The starting design is a nanobody (VHH) modelled against a DUF2442 domain-containing protein from Geobacteraceae, or possibly one domain of that protein. All structures and effects described here are computed, with none measured by experiment.

Target: MYWDVISATVTNHLEFSVTFADGLSGRVKLLPTHLHGVFAPLGDPDMFNRLQVSDGFVSWPGNIDLAPDAMYEAIRRDGEWLLD

Starting nanobody: QVQLQESGGGLVQAGGSLRLSCAASGQTSGIDYMGWFRQAPGKEREFVALINLGSGRTYYADSVQGRFTISRDNAETTVYLQMNSLKPEDTAVYYCAAIDLELINLDNPFQYWGQGTQVTVSS

Predicted complex (target, then binder):
Amino acid sequence: MYWDVISATVTNHLEFSVTFADGLSGRVKLLPTHLHGVFAPLGDPDMFNRLQVSDGFVSWPGNIDLAPDAMYEAIRRDGEWLLD
Amino acid sequence: QVQLQESGGGLVQAGGSLRLSCAASGQTSGIDYMGWFRQAPGKEREFVALINLGSGRTYYADSVQGRFTISRDNAETTVYLQMNSLKPEDTAVYYCAAIDLELINLDNPFQYWGQGTQVTVSS
Repeated sequence: MYWDVISATVTNHLEFSVTFADGLSGRVKLLPTHLHGVFAPLGDPDMFNRLQVSDGFVSWPGNIDLAPDAMYEAIRRDGEWLLD
Repeated sequence: QVQLQESGGGLVQAGGSLRLSCAASGQTSGIDYMGWFRQAPGKEREFVALINLGSGRTYYADSVQGRFTISRDNAETTVYLQMNSLKPEDTAVYYCAAIDLELINLDNPFQYWGQGTQVTVSS
């Protein structure tokens, strides 16, 4: 899909940049309030820096991932995606 | 340095087909993706199709899905766009573009661009 992620790079703790197949790009930031449940381990920078792109979506070890279509729409609309 | 050269554009009647080619030359071993954008007069450049040169995975804009097919020849670092069931709305200059993932950034996700080839679809 054109909203598949093709590249993602950590830019700061809890922040990364992303590029989609159609060239849309933007910033994603996880606010500390998002670090609960399955996302709690991402508070550790060693875990967060293990960000990878798998089959069109971003993921971390432990089956932690973000929906690429929701990410795309937020970046298309707002230029960034802030997760709280 | 990478240079991209498009070919295959022309005039075709609605319902017809064209096949575009884009050959890459120079330091091509670092190219990870190649694809196509188009620009109609007075409009912004829009995404058409992309292929991962390593995996062969393809991506399409909704407006061309099912009518256009992107394919690759990795021996020549060349991609093709087979355009079927052409409509007047497909009339545009078609640009080849390429990504080196090591050079990607928010301002320039596609580092290399061709000069474009005109496709005109008459009704």

Numbering runs sequentially along each chain, without an antibody scheme. In CDR2, the binder's Arg57 forms a salt bridge with target Asp4, Tyr59 lies against Asp4 and Ala21, and Leu50 also meets Ala21. From the framework, Phe47 covers target Tyr2, Ala21 and Asp22, and Asp62 touches Tyr2. Tyr33 in CDR1 rests on target Ile6. In CDR3, Ile104 contacts target Ser7 and Thr19, Leu106 contacts Ser17, Ser25 and Gly26, and Pro109 meets Gly23.

Every change is made to the binder, and each trial is compared with the reference, the best design so far.

Trial 1 tests Leu101→Gln with Ile104→His. Predicted verdict: a large loss. Leu101 only grazes target Ile6 and Ser7, while Ile104 sits against Ser7 and Thr19. The variant has no reliable placement, so its new contacts cannot be read. Making both side chains polar may cost nonpolar packing.

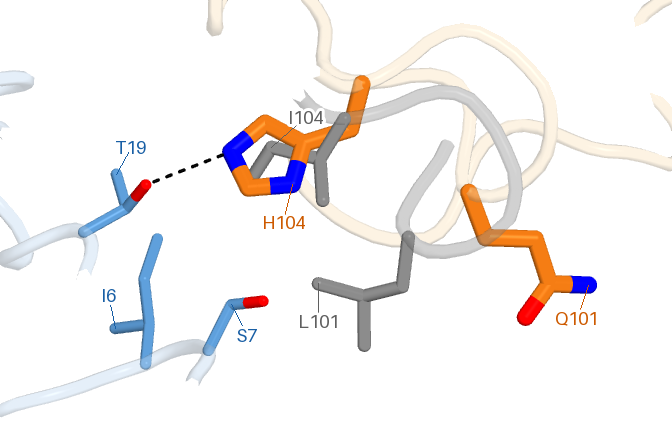
Ile104→His and Leu101→Gln near target Ile6, Ser7 and Thr19, with old side chains gray, new ones orange and target residues blue. The close-ups each come from a single predicted structure, whose polar contacts are dashed; only those that persist from model to model count as bonds in the text.

Applied to the reference in trial 2, Tyr33→Leu with Tyr59→Gly strongly disfavors predicted binding. The rings that cover target Ile6, Asp4 and Ala21 both go, and no dependable pose remains. Leucine is smaller and glycine has no side chain, so lost surface is a plausible cause.

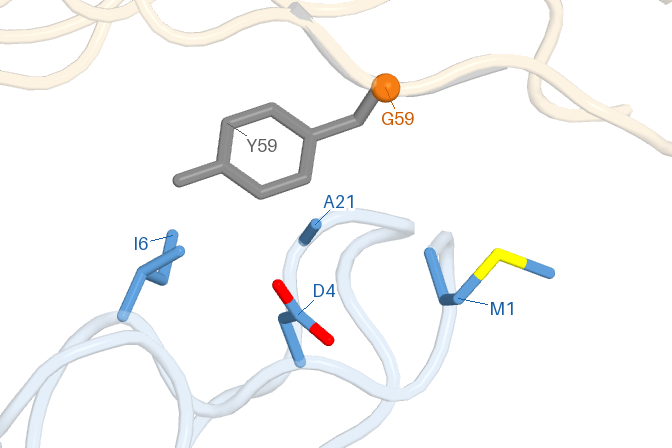
Tyr59→Gly, laid onto the reference pose, near target Asp4 and Ala21.

Once Leu106→Tyr and Pro109→Gln are made in trial 3, the modelled interaction is badly undermined. The original residues hold CDR3 against target Ser17, Gly23, Ser25 and Gly26, whereas the variant's position is uncertain. Tyrosine may be too bulky here, or the loop may need proline's rigidity.

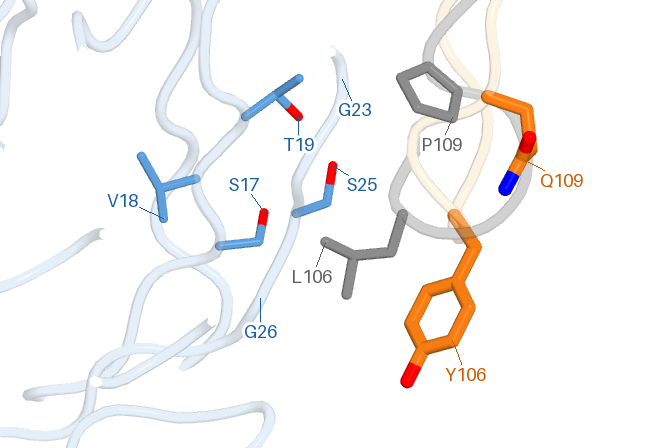
Leu106→Tyr and Pro109→Gln, laid onto the reference pose, near target Ser17, Gly23 and Ser25.

In trial 4, the variant with Tyr59→Met and Pro109→Gln behaves as a compromised binder in the prediction. The drop is smaller than the previous ones, but the pose is again unreliable. Flexible chains may poorly replace the rings that meet target Asp4, Ala21 and Gly23.

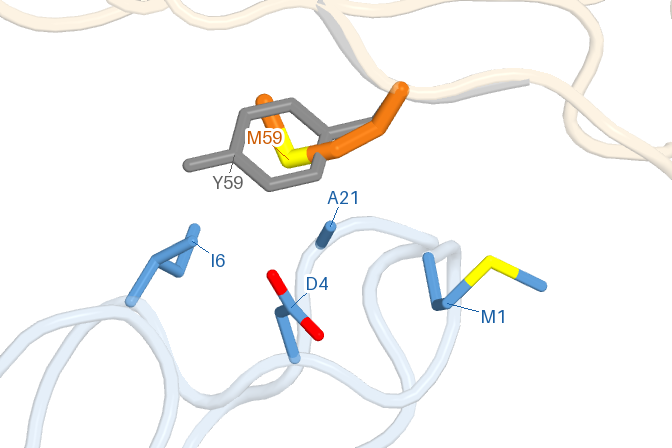
Tyr59→Met, laid onto the reference pose, near target Asp4 and Ala21.

Trial 5 tests Asn105→Asp with Leu106→His. Predicted verdict: a large gain. Position 105 has no lasting target contact before or after. Where leucine only packed, His106 hydrogen-bonds to target Thr9 and Thr19, makes a backbone hydrogen bond with Ser25, and nestles against Ser7, Ala8, Ser17 and Val18. Histidine's compact ring can both donate and accept hydrogen bonds, which suits strands rich in hydroxyl groups.

These contacts seem to outweigh those lost between binder Phe47 and target Tyr2, binder Ile104 and target Thr19, and binder Pro109 and target Gly23. His106 is the likelier source of the gain, but Asp105 may contribute indirectly. Both enter the reference.

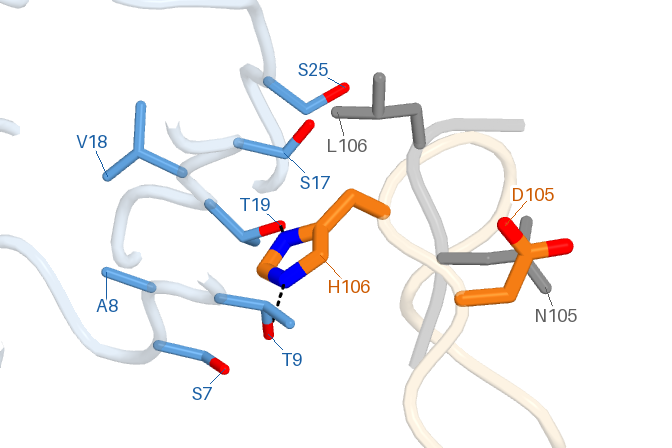
Leu106→His and Asn105→Asp, with target Ser7, Thr9, Ser17, Thr19 and Ser25.

Applied to this reference in trial 6, His106→Glu with Phe110→Tyr sharply disfavors computed binding, leaving no trustworthy pose. Glutamate lacks histidine's ring and, when charged, cannot donate a side-chain hydrogen bond to target Thr9 or Thr19. Phe110 merely brushes target Ala21 and Gly23, though its added hydroxyl could also matter.

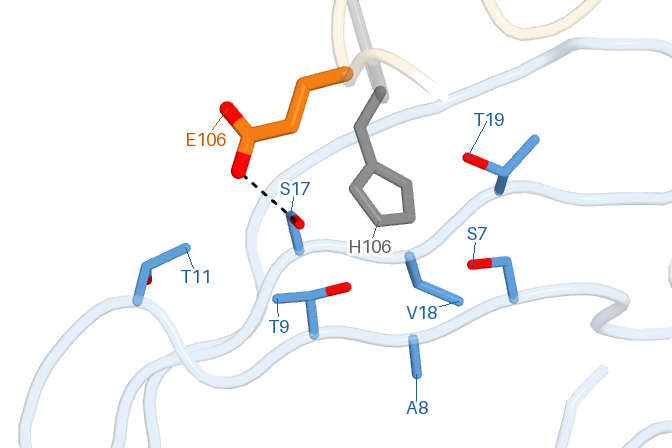
His106→Glu near target Ser7, Thr9, Ser17 and Thr19.

Once Tyr33→Phe, Gly54→Ser, Arg57→Lys and Asp107→His are made in trial 7, the predicted interaction is strengthened. Phe33 keeps the contact with target Ile6, so the tyrosine hydroxyl appears dispensable, and Lys57 keeps the salt bridge to Asp4. Positions 54 and 107 make no steady contact in either form. The contacts therefore do not explain the gain, and all four changes are carried forward together.

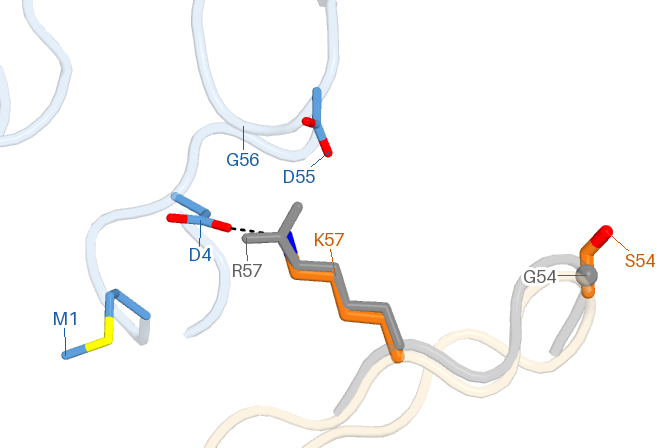
Arg57→Lys and Gly54→Ser, with target Met1, Asp4, Asp55 and Gly56.

In trial 8, the variant with Ile99→Arg and His106→Leu is modelled as a severely compromised binder, with no clear docking position. Leucine, tolerated in the starting design, cannot make histidine's hydrogen bonds to target Thr9 and Thr19. Arginine also brings a long, charged chain where Ile99 lightly touches the nonpolar target Ile6. Either could be costly.

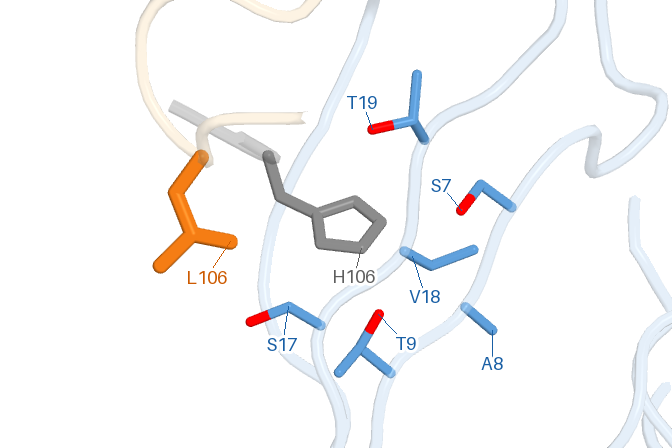
His106→Leu, laid onto the reference pose, near target Thr9, Ser17 and Thr19.

Trial 9 tests Tyr59→Ser, Leu101→Ile, His106→Leu and Pro109→Leu. Predicted verdict: a large loss, with no settled pose. The change at 101 is conservative. The others remove the ring over target Asp4 and Ala21, the hydrogen-bonding histidine, and a proline that by now rests on target Thr19, so both ends of the interface are probably disturbed.

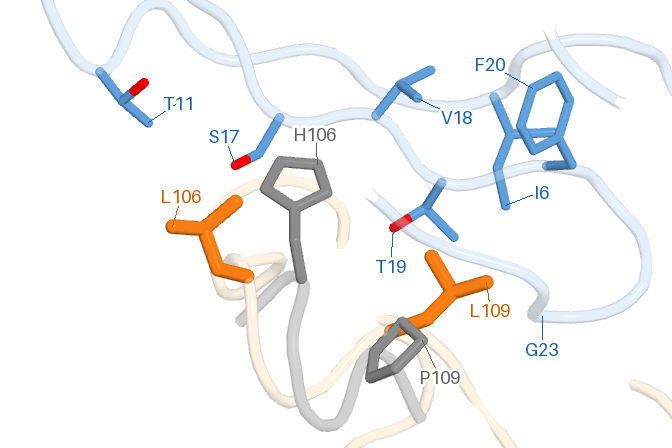
His106→Leu and Pro109→Leu, laid onto the reference pose, near target Ser17, Thr19 and Gly23.

Applied to the reference in trial 10, Leu50→Trp with Pro109→Val heavily disfavors predicted binding, and the complex becomes uncertain. Leu50 shares target Ala21 with binder Phe47 and Tyr59, so tryptophan may crowd that spot. Valine resembles proline in size but may let the loop relax away from target Thr19.

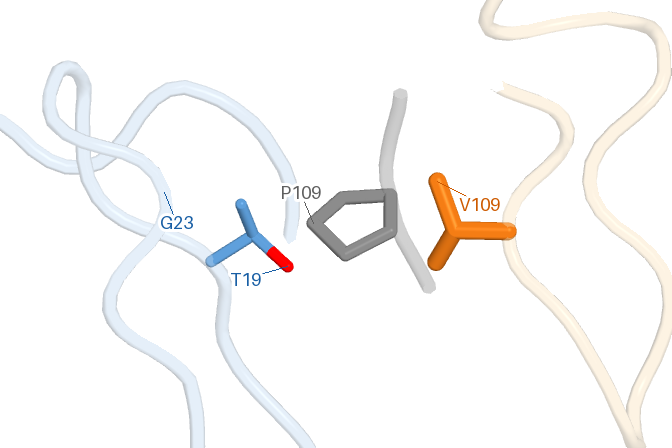
Pro109→Val, laid onto the reference pose, near target Thr19 and Gly23.

Once Phe33→Trp, Tyr59→His, Pro109→Thr and Phe110→Ile are made in trial 11, the computed interaction is greatly undermined. The ring on target Ile6 grows, the ring on Asp4 and Ala21 shrinks, and the residues beside Thr19 and Gly23 change shape. With no credible pose, the loss cannot be traced to any one change.

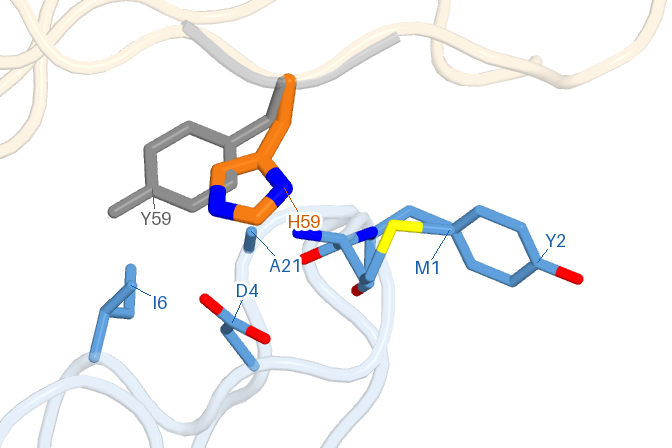
Tyr59→His, laid onto the reference pose, near target Tyr2, Asp4 and Ala21.

In trial 12, the variant with Leu50→Phe and Ile99→Val is predicted to be a much poorer binder and cannot be placed reliably. Valine only trims a side chain at the fringe of target Ile6. Suspicion falls more on phenylalanine, which, like tryptophan earlier, may be too large beside target Ala21.

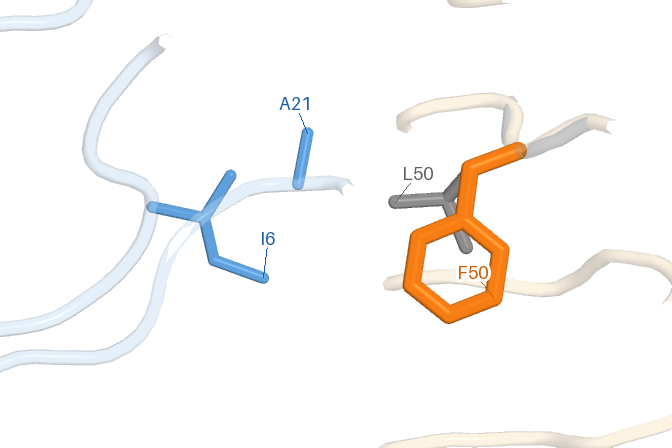
Leu50→Phe, laid onto the reference pose, near target Ile6 and Ala21.

Trial 13 tests Glu102→Asn with His106→Asn. Predicted verdict: a large loss, and the pose is in doubt. Glu102 has no steady target contact, though its charge could act indirectly. Asparagine at 106 can donate and accept hydrogen bonds, but may lack the reach and flat surface that let histidine span target Thr9, Ser17 and Thr19.

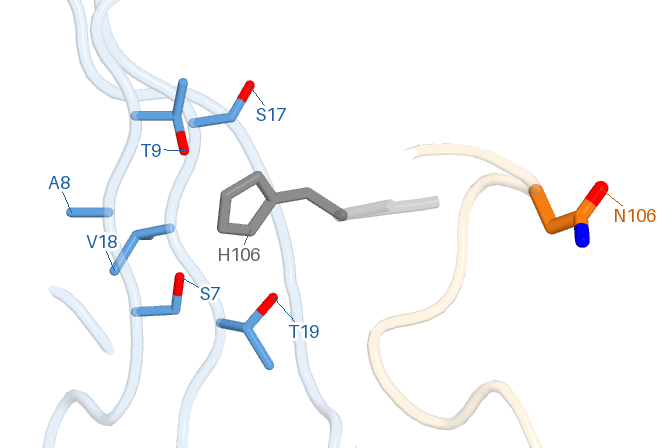
His106→Asn, laid onto the reference pose, near target Thr9, Ser17 and Thr19.

Applied to the reference in trial 14, Asn52→Asp with Ser54→Gly favors predicted binding. Neither CDR2 position holds a target contact before or after, so the cause is unclear and may involve loop shape or charge. Both changes join the reference, returning position 54 to its original glycine.

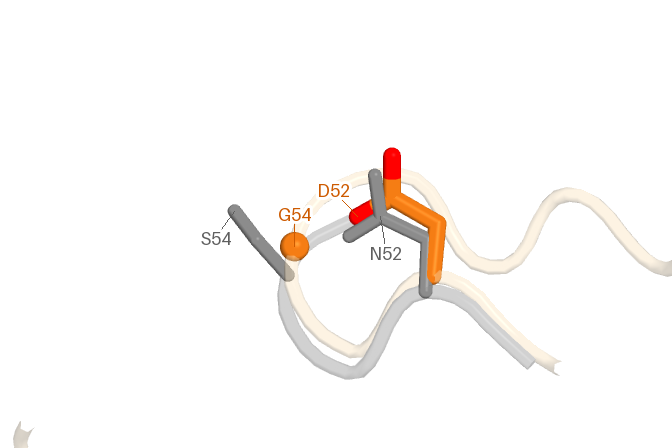
Asn52→Asp and Ser54→Gly, with no target residue close enough to be drawn.

Once Tyr59→Trp and Leu101→Phe are made in trial 15, the modelled interaction is severely undermined and no firm pose emerges. Tyr59 now touches target Met1 as well as Asp4 and Ala21, while Leu101 skims Ile6 and Ser7. Both replacements are larger and may not fit the available space.

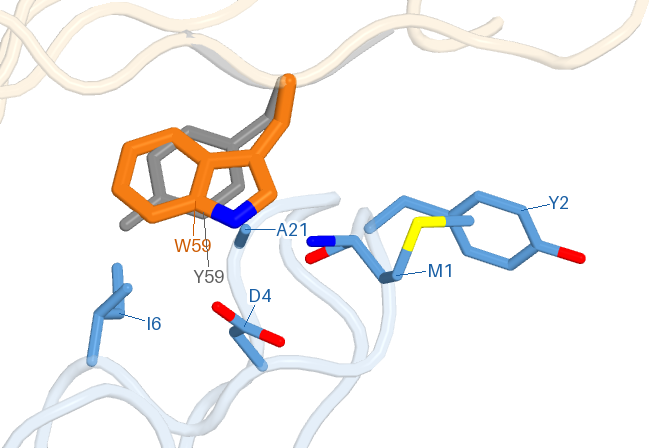
Tyr59→Trp, laid onto the reference pose, near target Met1, Asp4 and Ala21.

In trial 16, the variant with Lys57→Arg, Tyr59→Thr, Leu101→Ile and Phe110→Ser is predicted to be a badly compromised binder, with an unresolved position. Arginine already paired with target Asp4 in the starting design, and the change at 101 is mild. Losing the aromatic rings at 59 and 110, both near target Ala21, seems the likelier cause.

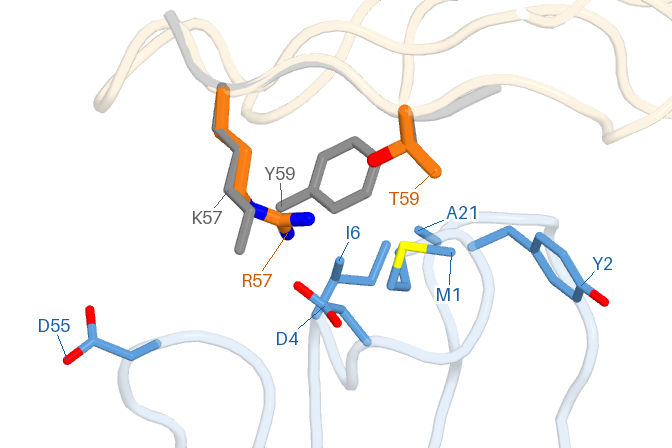
Tyr59→Thr and Lys57→Arg, laid onto the reference pose, near target Met1, Asp4 and Ala21.

The best design overall comes from trial 14 and carries Tyr33→Phe, Asn52→Asp, Arg57→Lys, Asn105→Asp, Leu106→His and Asp107→His. It is predicted to bind far better than the start, with a confidently modelled interface.

Final nanobody: QVQLQESGGGLVQAGGSLRLSCAASGQTSGIDFMGWFRQAPGKEREFVALIDLGSGKTYYADSVQGRFTISRDNAETTVYLQMNSLKPEDTAVYYCAAIDLELIDHHNPFQYWGQGTQVTVSS

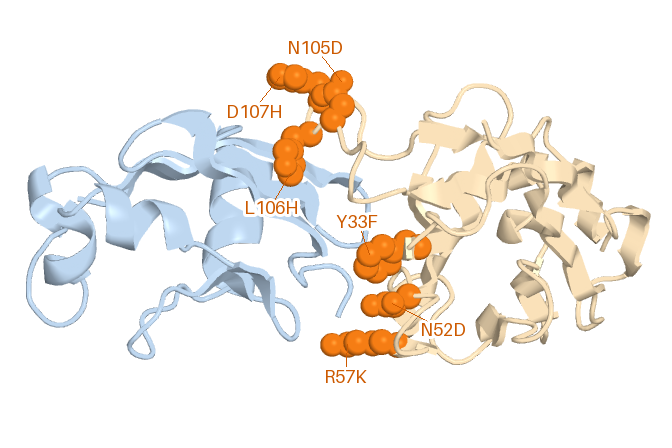
The whole final complex, with the target pale blue, the binder pale orange and side chains that differ from the start as orange spheres.

Against the target's strands, the predictions favor histidine at binder position 106, hydrogen-bonding to target Thr9, Thr19 and Ser25, with Pro109 resting on Thr19. Around target Ala21 they favor the close nonpolar fit of binder Phe47, Leu50 and Tyr59. Target Asp4 suits a positive side chain at binder position 57, and target Ile6 a phenylalanine or tyrosine ring at 33, while binder Asp62 keeps its contact with target Tyr2.

The predictions argue against aromatic bulk at binder position 50 and against replacing Tyr59, His106 or Pro109. Since every trial combines changes, these preferences are inferred from recurring patterns and remain untested one by one.